# Substitutions in a nanobody against the toxin RelE

The site on RelE, an addiction module toxin from Pseudomonadota, poses a mixed chemical problem. Its N-terminal strand offers backbone groups and polar side chains that need well-aimed hydrogen bonds, while the neighbouring helices set leucines and a tryptophan among lysines and arginines. A binder has to cover the greasy patches without stranding the polar groups beside them.

Target sequence: MSFNLKFKEEALREWHQLDSGVRQQFKRKLTERLLNPHVPAAKLSGQKDRYKIKLRTVGYRLVYEVRDAELIVLVVAVGKRERNAVYKNAARR

Starting nanobody: QVQLVESGGGLVQAGGSLRLSCAASGFTSDIFQMAWYRQAPGKEREWVAAIYTTTGSTKYADSVKGRFTISRDNAKNTVYLQMNSLKPEDTAVYYCYVGGLDGYWGQGTQVTVSA

In silico complex, binder last:
Amino acid sequence: MSFNLKFKEEALREWHQLDSGVRQQFKRKLTERLLNPHVPAAKLSGQKDRYKIKLRTVGYRLVYEVRDAELIVLVVAVGKRERNAVYKNAARR
Amino acid sequence: QVQLVESGGGLVQAGGSLRLSCAASGFTSDIFQMAWYRQAPGKEREWVAAIYTTTGSTKYADSVKGRFTISRDNAKNTVYLQMNSLKPEDTAVYYCYVGGLDGYWGQGTQVTVSA
């Protein structure tokens, strides 16, 4: 089984706003998640099949959704941690 | 503009070998994965093999493990599928897939394996 990566439009715009160092760190983490996307410790409560990636040293967060039937890892939101903006944005998407 | 150019398909006898190539150009964003899919007449397109660019990890469908090898030329954004010990059941159109921020498909190359 091989999961494919997709971005929601809003998340793609947020991705392009990241500096190159942050994008590289997320690229490594997303590759790991493409291989094994269901990570219980990262699962968001109250959200079906949504998970977080944290870049603690730079204070960035990413939310993705797993669609098992389509074999897709869908990036829903990415940004800095401040005021839980990433999680609030993901919840509206 | 993104272009995927596949080559290497053809007619081969069972037990033979072919090497498929897919040259990827026009990408302005990171590539996360490259893969091969195939579609036999009257069947759904199925995944065959993948390579993940960050780690170099490879994965294969059970039907091709031990016979097919996916590899990548790091300098040229080219992915290969070495197909050995070919069987008539491997007959299909083979498609290159490149996954970055979006996914892209090649036009396909025909592989025909005769008994």
């Amino acid at each position: 089984m091989s999961f494919n990566l997709k971005f929601k439009e809003e998340a793609l715009r947020e991705w392009h706003q990241l500096d190159s160092g942050v994008r590289q760190q997320f690229k490594r983490k997303l590759t790991e998640r493409l291989l094994n996307p269901h990570v219980p410790a990262a699962k968001l409560s109250g959200q079906k099949d949504r998970y977080k990636i944290k870049l603690r040293t730079v204070g960035y967060r990413l939310v993705y959704e797993v669609r098992d039937a389509e074999l897709i890892v869908l990036v829903v939101a990415v940004g800095k941690r401040e005021r839980n903006a990433v999680y609030k944005n993901a919840a509206r998407r | 503009q993104v272009q995927l150019v596949e080559s290497g398909g053809g007619l081969v006898q069972a037990g033979g070998s072919l090497r498929l190539s897919c040259a990827a150009s026009g990408f302005t964003s990171d590539i996360f994965q490259m893969a091969w899919y195939r579609q036999a007449p009257g069947k759904e397109r199925e995944w065959v093999a993948a390579i993940y660019t960050t780690t170099g990890s490879t994965k294969y469908a059970d039907s091709v493990k031990g016979r097919f090898t996916i590899s990548r030329d790091n300098a040229k954004n080219t992915v290969y599928l070495q197909m050995n010990s070919l069987k008539p059941e491997d007959t299909a159109v083979y498609y290159c897939y490149v996954g970055g921020l979006d996914g892209y498909w090649g036009q396909g190359t025909q592989v025909t394996v005769s008994a």

Residues are numbered sequentially along each chain, with no antibody numbering scheme. All structures and binding effects here come from computation, and none has been measured. Each variant is made from the current lead, at first the starting nanobody, and compared with it.

## 1. K59A

With K59A in CDR2, predicted binding is much weaker, and the variant is dropped. K59 hydrogen bonds to the backbone of target M1 and lies against L35. Alanine has neither the amine nor the reach for this, which may explain why no reliable complex emerges.

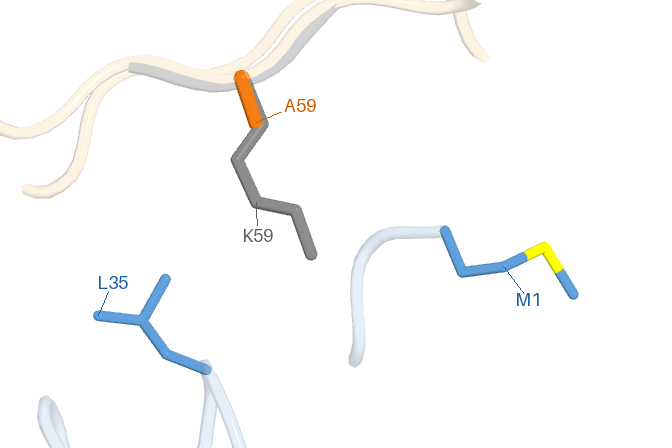
K59A overlaid on the lead's pose near target M1 and L35, with the old side chain gray, the new one orange and target residues blue. Dashes in these pictures mark polar contacts in a single prediction; the discussion ignores those that don't recur across predictions.

## 2. F32I

F32I in CDR1 is expected to hurt badly. F32 nestles among target L5, W15, K27 and L30, bridging strand and helices. Isoleucine is also hydrophobic, yet the variant finds no convincing pose, suggesting that the ring's size and flat shape matter. F32 stays.

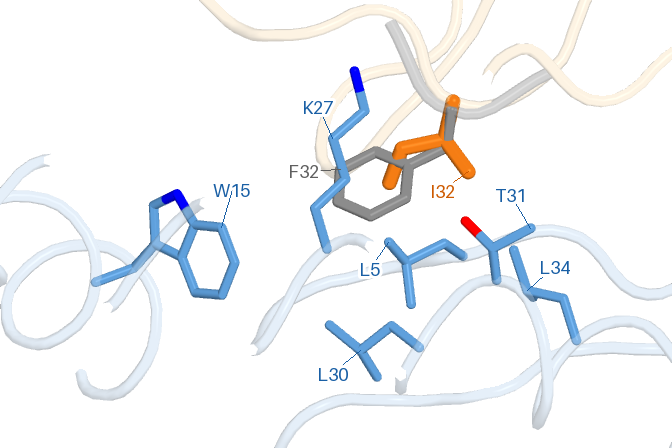
F32I overlaid on the lead's pose, among target L5, W15, K27 and L30.

## 3. I31D and Y97N

The modelled interface deteriorates sharply with I31D in CDR1 and Y97N in CDR3. In the lead, the I31 backbone hydrogen bonds to target K27, and Y97 rests on N4. Both substitutions replace bulky side chains with small polar ones, but with no dependable pose their effects cannot be separated. Neither is kept.

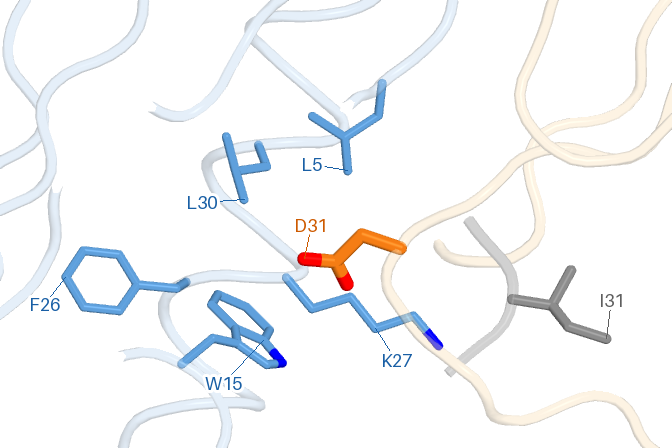
I31D overlaid on the lead's pose, near target W15, F26, K27 and L30.

## 4. D30S

D30S in CDR1 is predicted to be very harmful. D30 lies against target K27, where a negative charge is a natural fit. Serine is shorter and neutral, so lost charge pairing is a plausible reason that the pose becomes uncertain. The lead is unchanged.

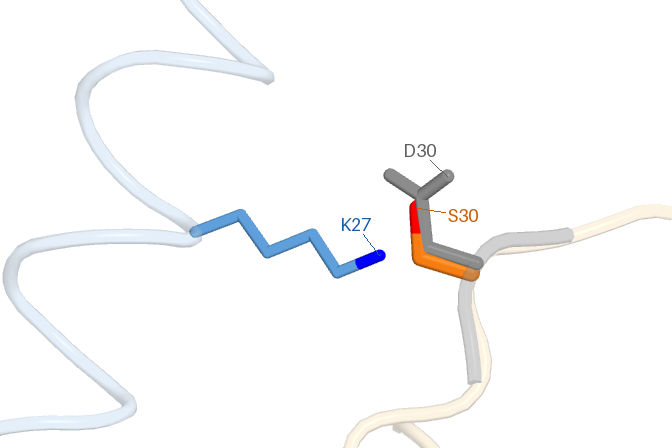
D30S overlaid on the lead's pose, beside target K27.

## 5. T54V

With T54V in CDR2, the modelled interface improves. T54 touches target R28 and T31 and hydrogen bonds to T31. Valine, similar in shape but without the hydroxyl, gives up that bond and settles against K27 and R28. The long carbon stems of these basic residues probably suit a nonpolar neighbour. This variant becomes the current lead.

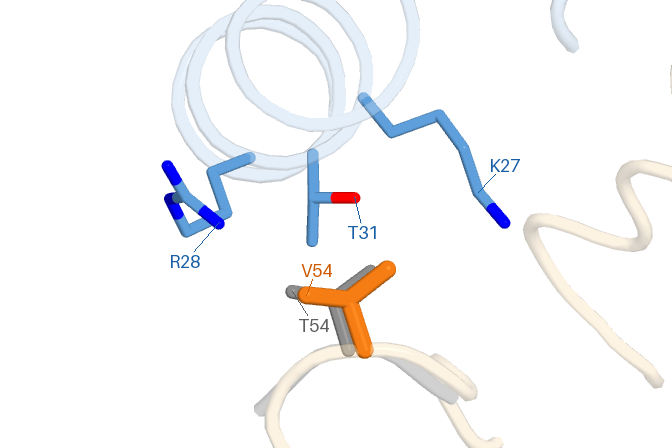
T54V with target K27, R28 and T31.

## 6. L101F

Predicted binding is far weaker with L101F in CDR3. L101 fits against target F7, L12 and W15. A phenyl ring might seem suited to such company, but the variant cannot be placed with confidence, and the contacts do not reveal why. Leucine remains.

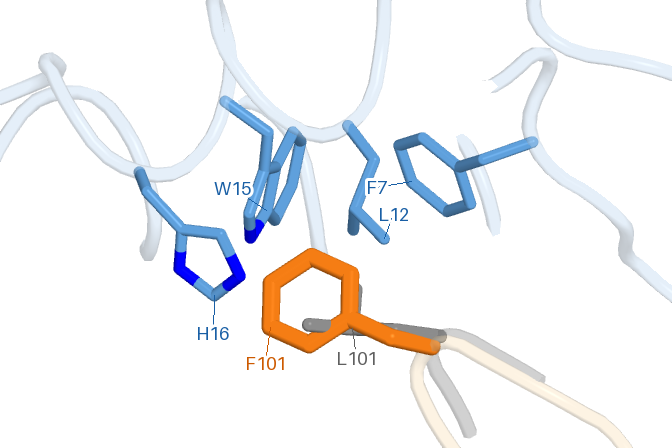
L101F overlaid on the lead's pose, near target F7, L12, W15 and H16.

## 7. D30G and V54T

The variant carrying D30G and V54T is expected to be a much weaker binder and is discarded. In the current lead, D30 forms a salt bridge with target K27 and a hydrogen bond to W15, while V54 leans on K27 and R28. No credible pose survives. Since V54T merely restores the starting residue, suspicion falls mainly on the missing aspartate.

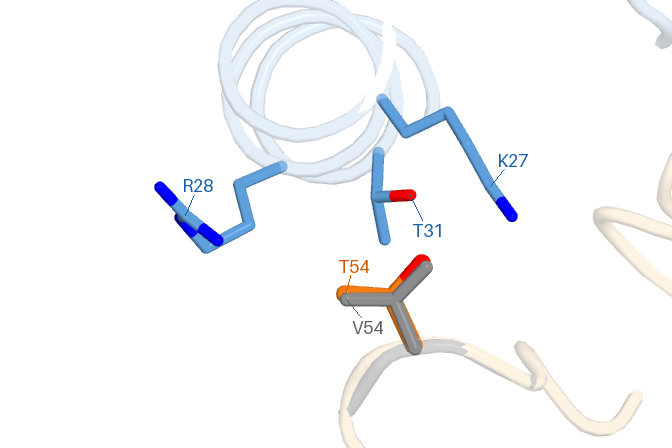
V54T overlaid on the lead's pose, beside target K27, R28 and T31.

## 8. T55H

T55H in CDR2 is predicted to be harmless but no real help. T55 only grazes target T31, and histidine just brushes E32, as befits a position at the rim. The binder's I31 gains a backbone hydrogen bond to target K27 without any clear net benefit, so the lead keeps threonine.

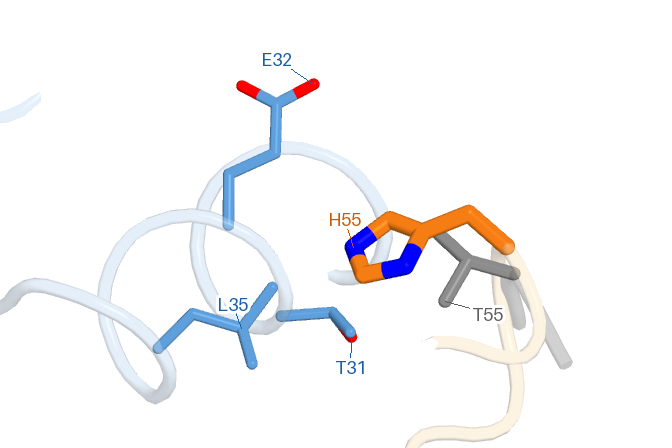
T55H near target T31, E32 and L35.

## 9. S29G and G103N

Together, S29G in CDR1 and G103N in CDR3 are expected to help. Position 29 makes no lasting target contact before or after. At 103, where glycine also had none, asparagine hydrogen bonds to the backbone of target L5. An amide suits a strand edge, although glycine at 29 could also contribute by relaxing its loop. Both enter the current lead.

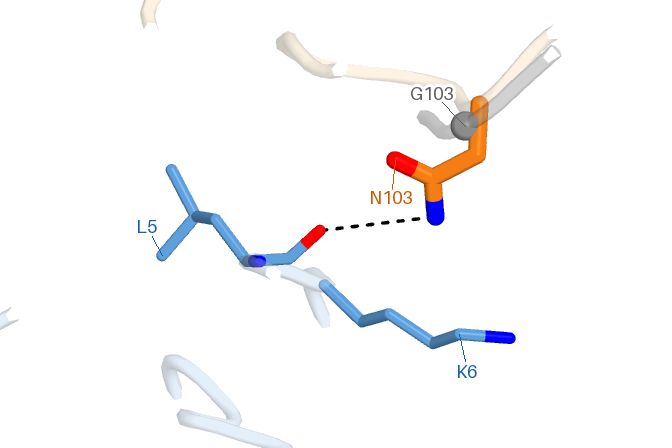
G103N beside target L5 and K6.

## 10. D30V and L101Q

Combining D30V with L101Q makes the modelled interface deteriorate severely. Valine cannot reproduce the bonds from D30 to target K27 and W15, and glutamine brings a polar amide to the hydrophobic patch of F7, L12 and W15. Either mismatch could account for the lack of a trustworthy pose. The pair is dropped.

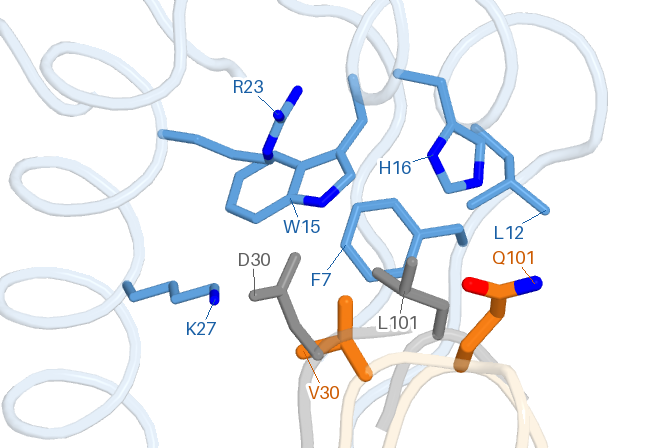
L101Q and D30V overlaid on the lead's pose, with target F7, L12, W15 and K27.

## 11. D30K and Y52S

D30K with Y52S in CDR2 is predicted to be strongly harmful. Lysine puts a positive charge where D30 pairs with target K27. Serine removes a ring that covers target T31, L34 and L35 while its hydroxyl reaches S2. The complex is no longer well defined, perhaps for both reasons, and the lead stands.

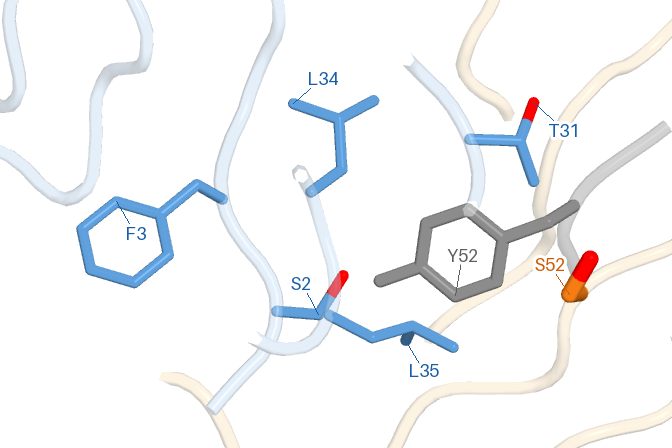
Y52S overlaid on the lead's pose, near target S2, T31, L34 and L35.

## 12. F32Q and N103Y

With F32Q and N103Y, predicted binding is much weaker. The nanobody adopts a different pose. Q32 leaves the hydrophobic site that F32 filled, hydrogen bonding instead to the backbone of target L5 and F7 and touching K6. Y103 rests on L12, where N103 had bonded to the L5 backbone. The new contacts apparently cannot replace the original fit, and neither substitution is retained.

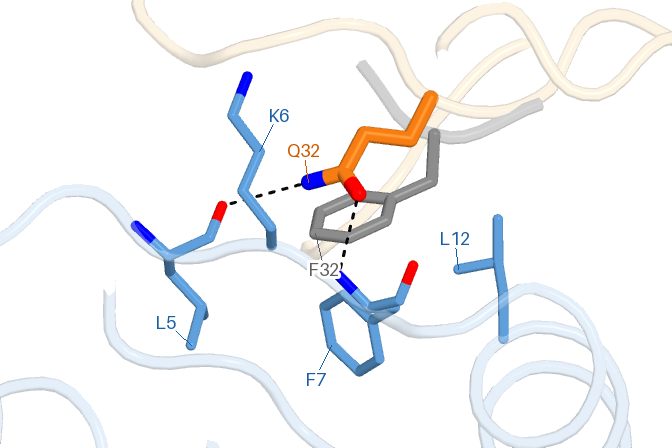
F32Q with the old binder overlaid on the new pose, near target L5, K6, F7 and L12.

## 13. D30G and F32Y

D30G together with F32Y is expected to hurt greatly, and the lead is unchanged. Glycine forfeits the bonds to target K27 and W15, while tyrosine adds a hydroxyl to the ring lodged among L5, W15, K27 and L30. No reliable pose results. D30G is already suspect, so this says little about tyrosine alone.

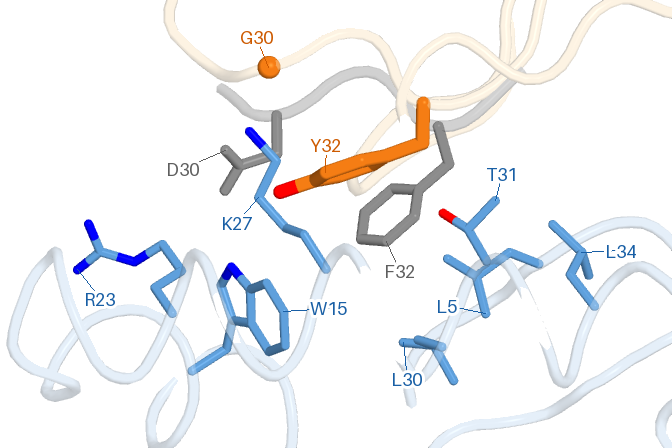
F32Y and D30G overlaid on the lead's pose, with target L5, W15, K27 and L30.

## 14. D30Q, G100F, L101M and N103L

The variant with D30Q, G100F, L101M and N103L is expected to be a far weaker binder. Q30 lacks the charge to pair with target K27, and F100 adds bulk where glycine skims L5 and F7. M101 alters the side chain facing F7, L12 and W15, and L103 cannot make asparagine's bond to L5. With the pose unresolved, no single cause stands out. All are discarded.

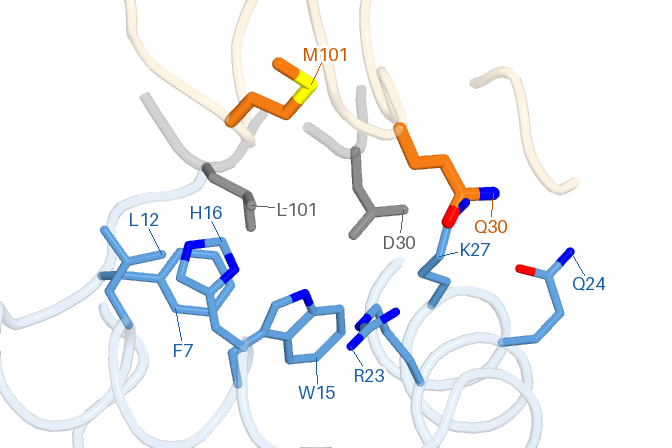
L101M and D30Q overlaid on the lead's pose, with target F7, L12, W15 and K27.

## 15. Y52F

The modelled interface deteriorates with Y52F. Phenylalanine still covers target T31, L34 and L35, but the hydrogen bond to S2 disappears. The binder's Q33 also loses its bonds to the backbone of target F3 and L5. The hydroxyl therefore seems to help align the binder with the target's N-terminus. Tyrosine stays.

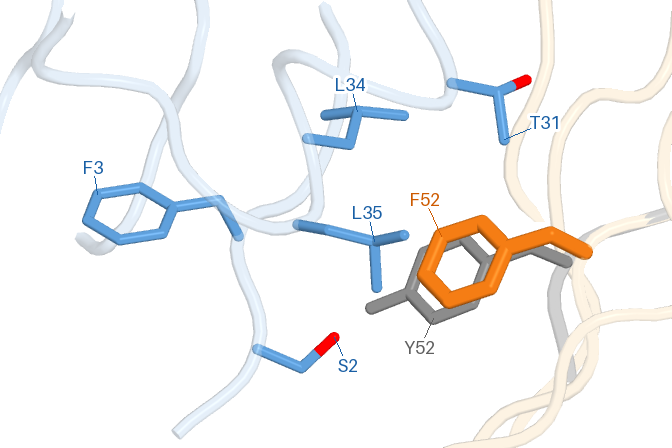
Y52F with target S2, F3, T31, L34 and L35.

## 16. A50L

A50L in CDR2 is predicted to be harmful. Like alanine, leucine makes only glancing contact with target S2. Meanwhile the binder's Y52 loses its bond to S2, and K59 lifts away from target L35. The extra bulk probably displaces useful neighbours, and alanine is kept.

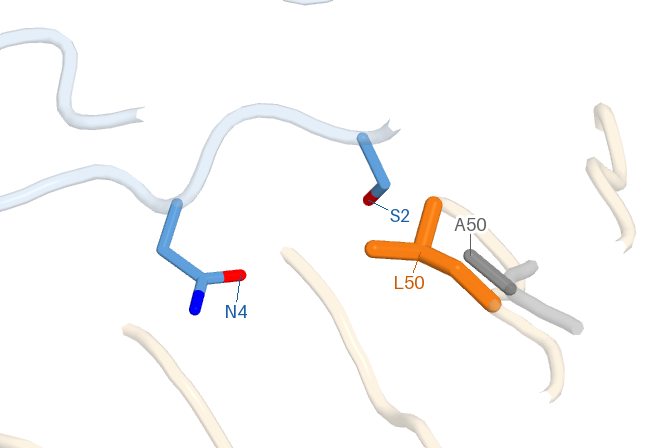
A50L near target S2 and N4.

## 17. S57R, Y97S, L101Y and N103L

With S57R in CDR2 and Y97S, L101Y and N103L in CDR3, predicted binding is stronger. Y101 keeps leucine's contacts with target F7, L12 and W15, extends to H16, hydrogen bonds to W15 and pairs backbone to backbone with F7. R57 lies along target L35, which serine scarcely reached. S97 releases target N4, and L103 now rests there, giving up asparagine's bond to L5.

Elsewhere, the binder's F32 gains contact with target F7 and D102 forms a salt bridge with K6, although Q33 loses its bond to the L5 backbone. This variant alone cannot apportion the credit, and all four substitutions pass into the current lead.

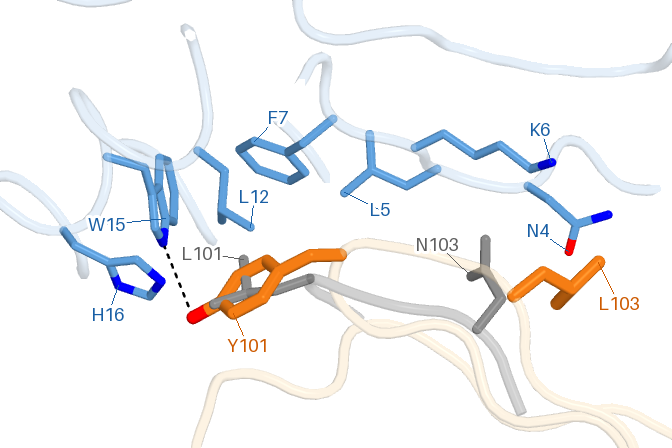
L101Y and N103L with target N4, L5, F7, L12, W15 and H16.

## 18. Y101L

The reversion Y101L is expected to hurt substantially. Leucine still touches target F7, L12 and W15, but the H16 contact and the hydrogen bonds to W15 and the F7 backbone vanish. So do the contact of binder F32 with F7 and the salt bridge from D102 to K6.

This isolates tyrosine as important in the current lead, which keeps it. Its hydroxyl may explain why it fares better than phenylalanine did, though the two were tried in different backgrounds.

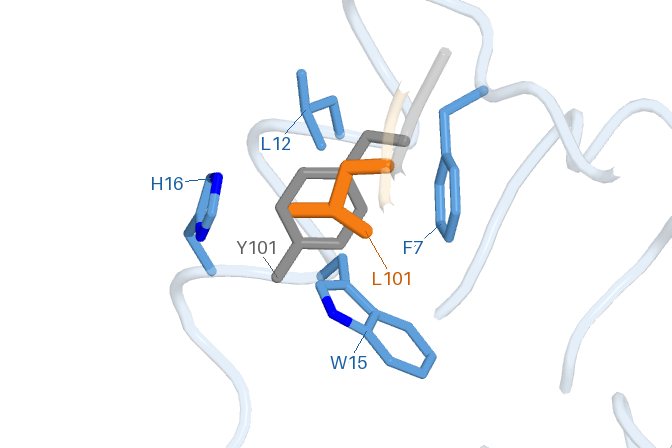
Y101L with target F7, L12, W15 and H16.

## 19. D30G, Q33A, T55N and Y101L

Predicted binding is far weaker with D30G, Q33A, T55N and Y101L. The nanobody shifts to another pose, in which G30 has no stable target contact. A33 only skims target L12, whereas Q33 bonded to S2, N4 and the F3 backbone. N55 leaves T31 and grazes E9. L101 touches F7, W15 and K27, its backbone bonding to W15 and R23. Losing several polar anchors together plausibly explains the shift, and the variant is dropped.

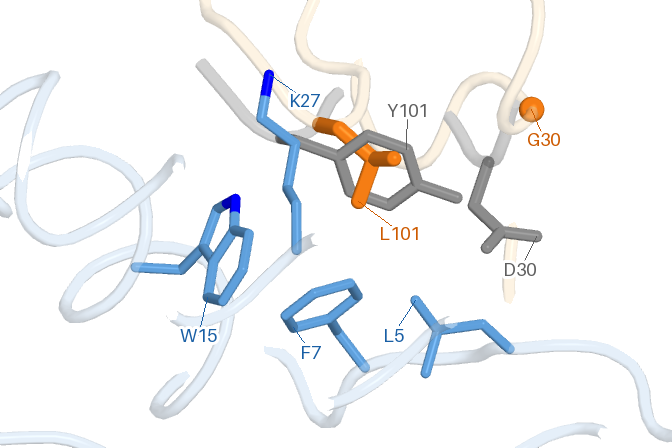
Y101L and D30G with the old binder overlaid on the new pose, near target L5, F7, W15 and K27.

## The resulting design

Variant 17 is the best design overall. It has a confidently modelled interface and is expected to be a much stronger binder than the starting nanobody, from which it differs by S29G, T54V, S57R, Y97S, L101Y and G103L.

Final sequence: QVQLVESGGGLVQAGGSLRLSCAASGFTGDIFQMAWYRQAPGKEREWVAAIYTVTGRTKYADSVKGRFTISRDNAKNTVYLQMNSLKPEDTAVYYCSVGGYDLYWGQGTQVTVSA

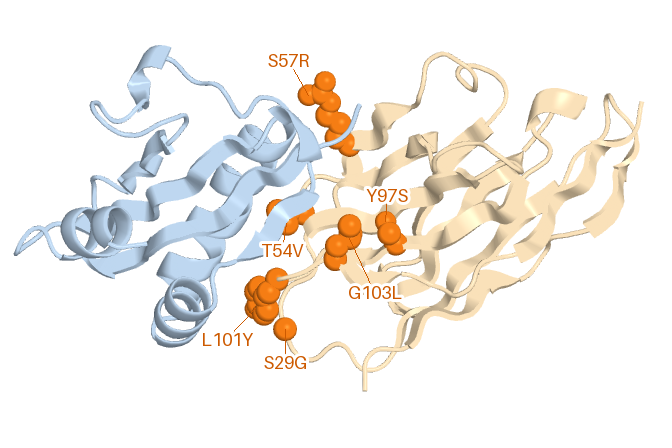
The whole final complex, with the target pale blue, the binder pale orange and side chains that differ from the start as orange spheres.

## What this target wants

The predictions favor aromatic residues on the target's hydrophobic patches, paired with precise polar contacts. On the binder, F32 fills the space among target L5, F7, W15, K27 and L30. Y101 covers F7, L12, W15 and H16 while adding hydrogen bonds, and Y52 spans T31, L34 and L35 with its hydroxyl on S2.

Around these rings, the models favor aspartate at 30 for target K27 and W15, nonpolar valine at 54 against K27 and R28, and a long lysine at 59 for M1 and L35. Binder Q33, Y37, W47 and D102 also engage the target's N-terminal segment, though none was tested alone.

The predictions argue against replacing D30, shortening K59, giving up the ring at 32, removing the hydroxyl at 52 or 101, and crowding position 50. Hydrophobicity alone appears insufficient here: the favored side chains also match the shape of their site and satisfy the polar groups at its edge.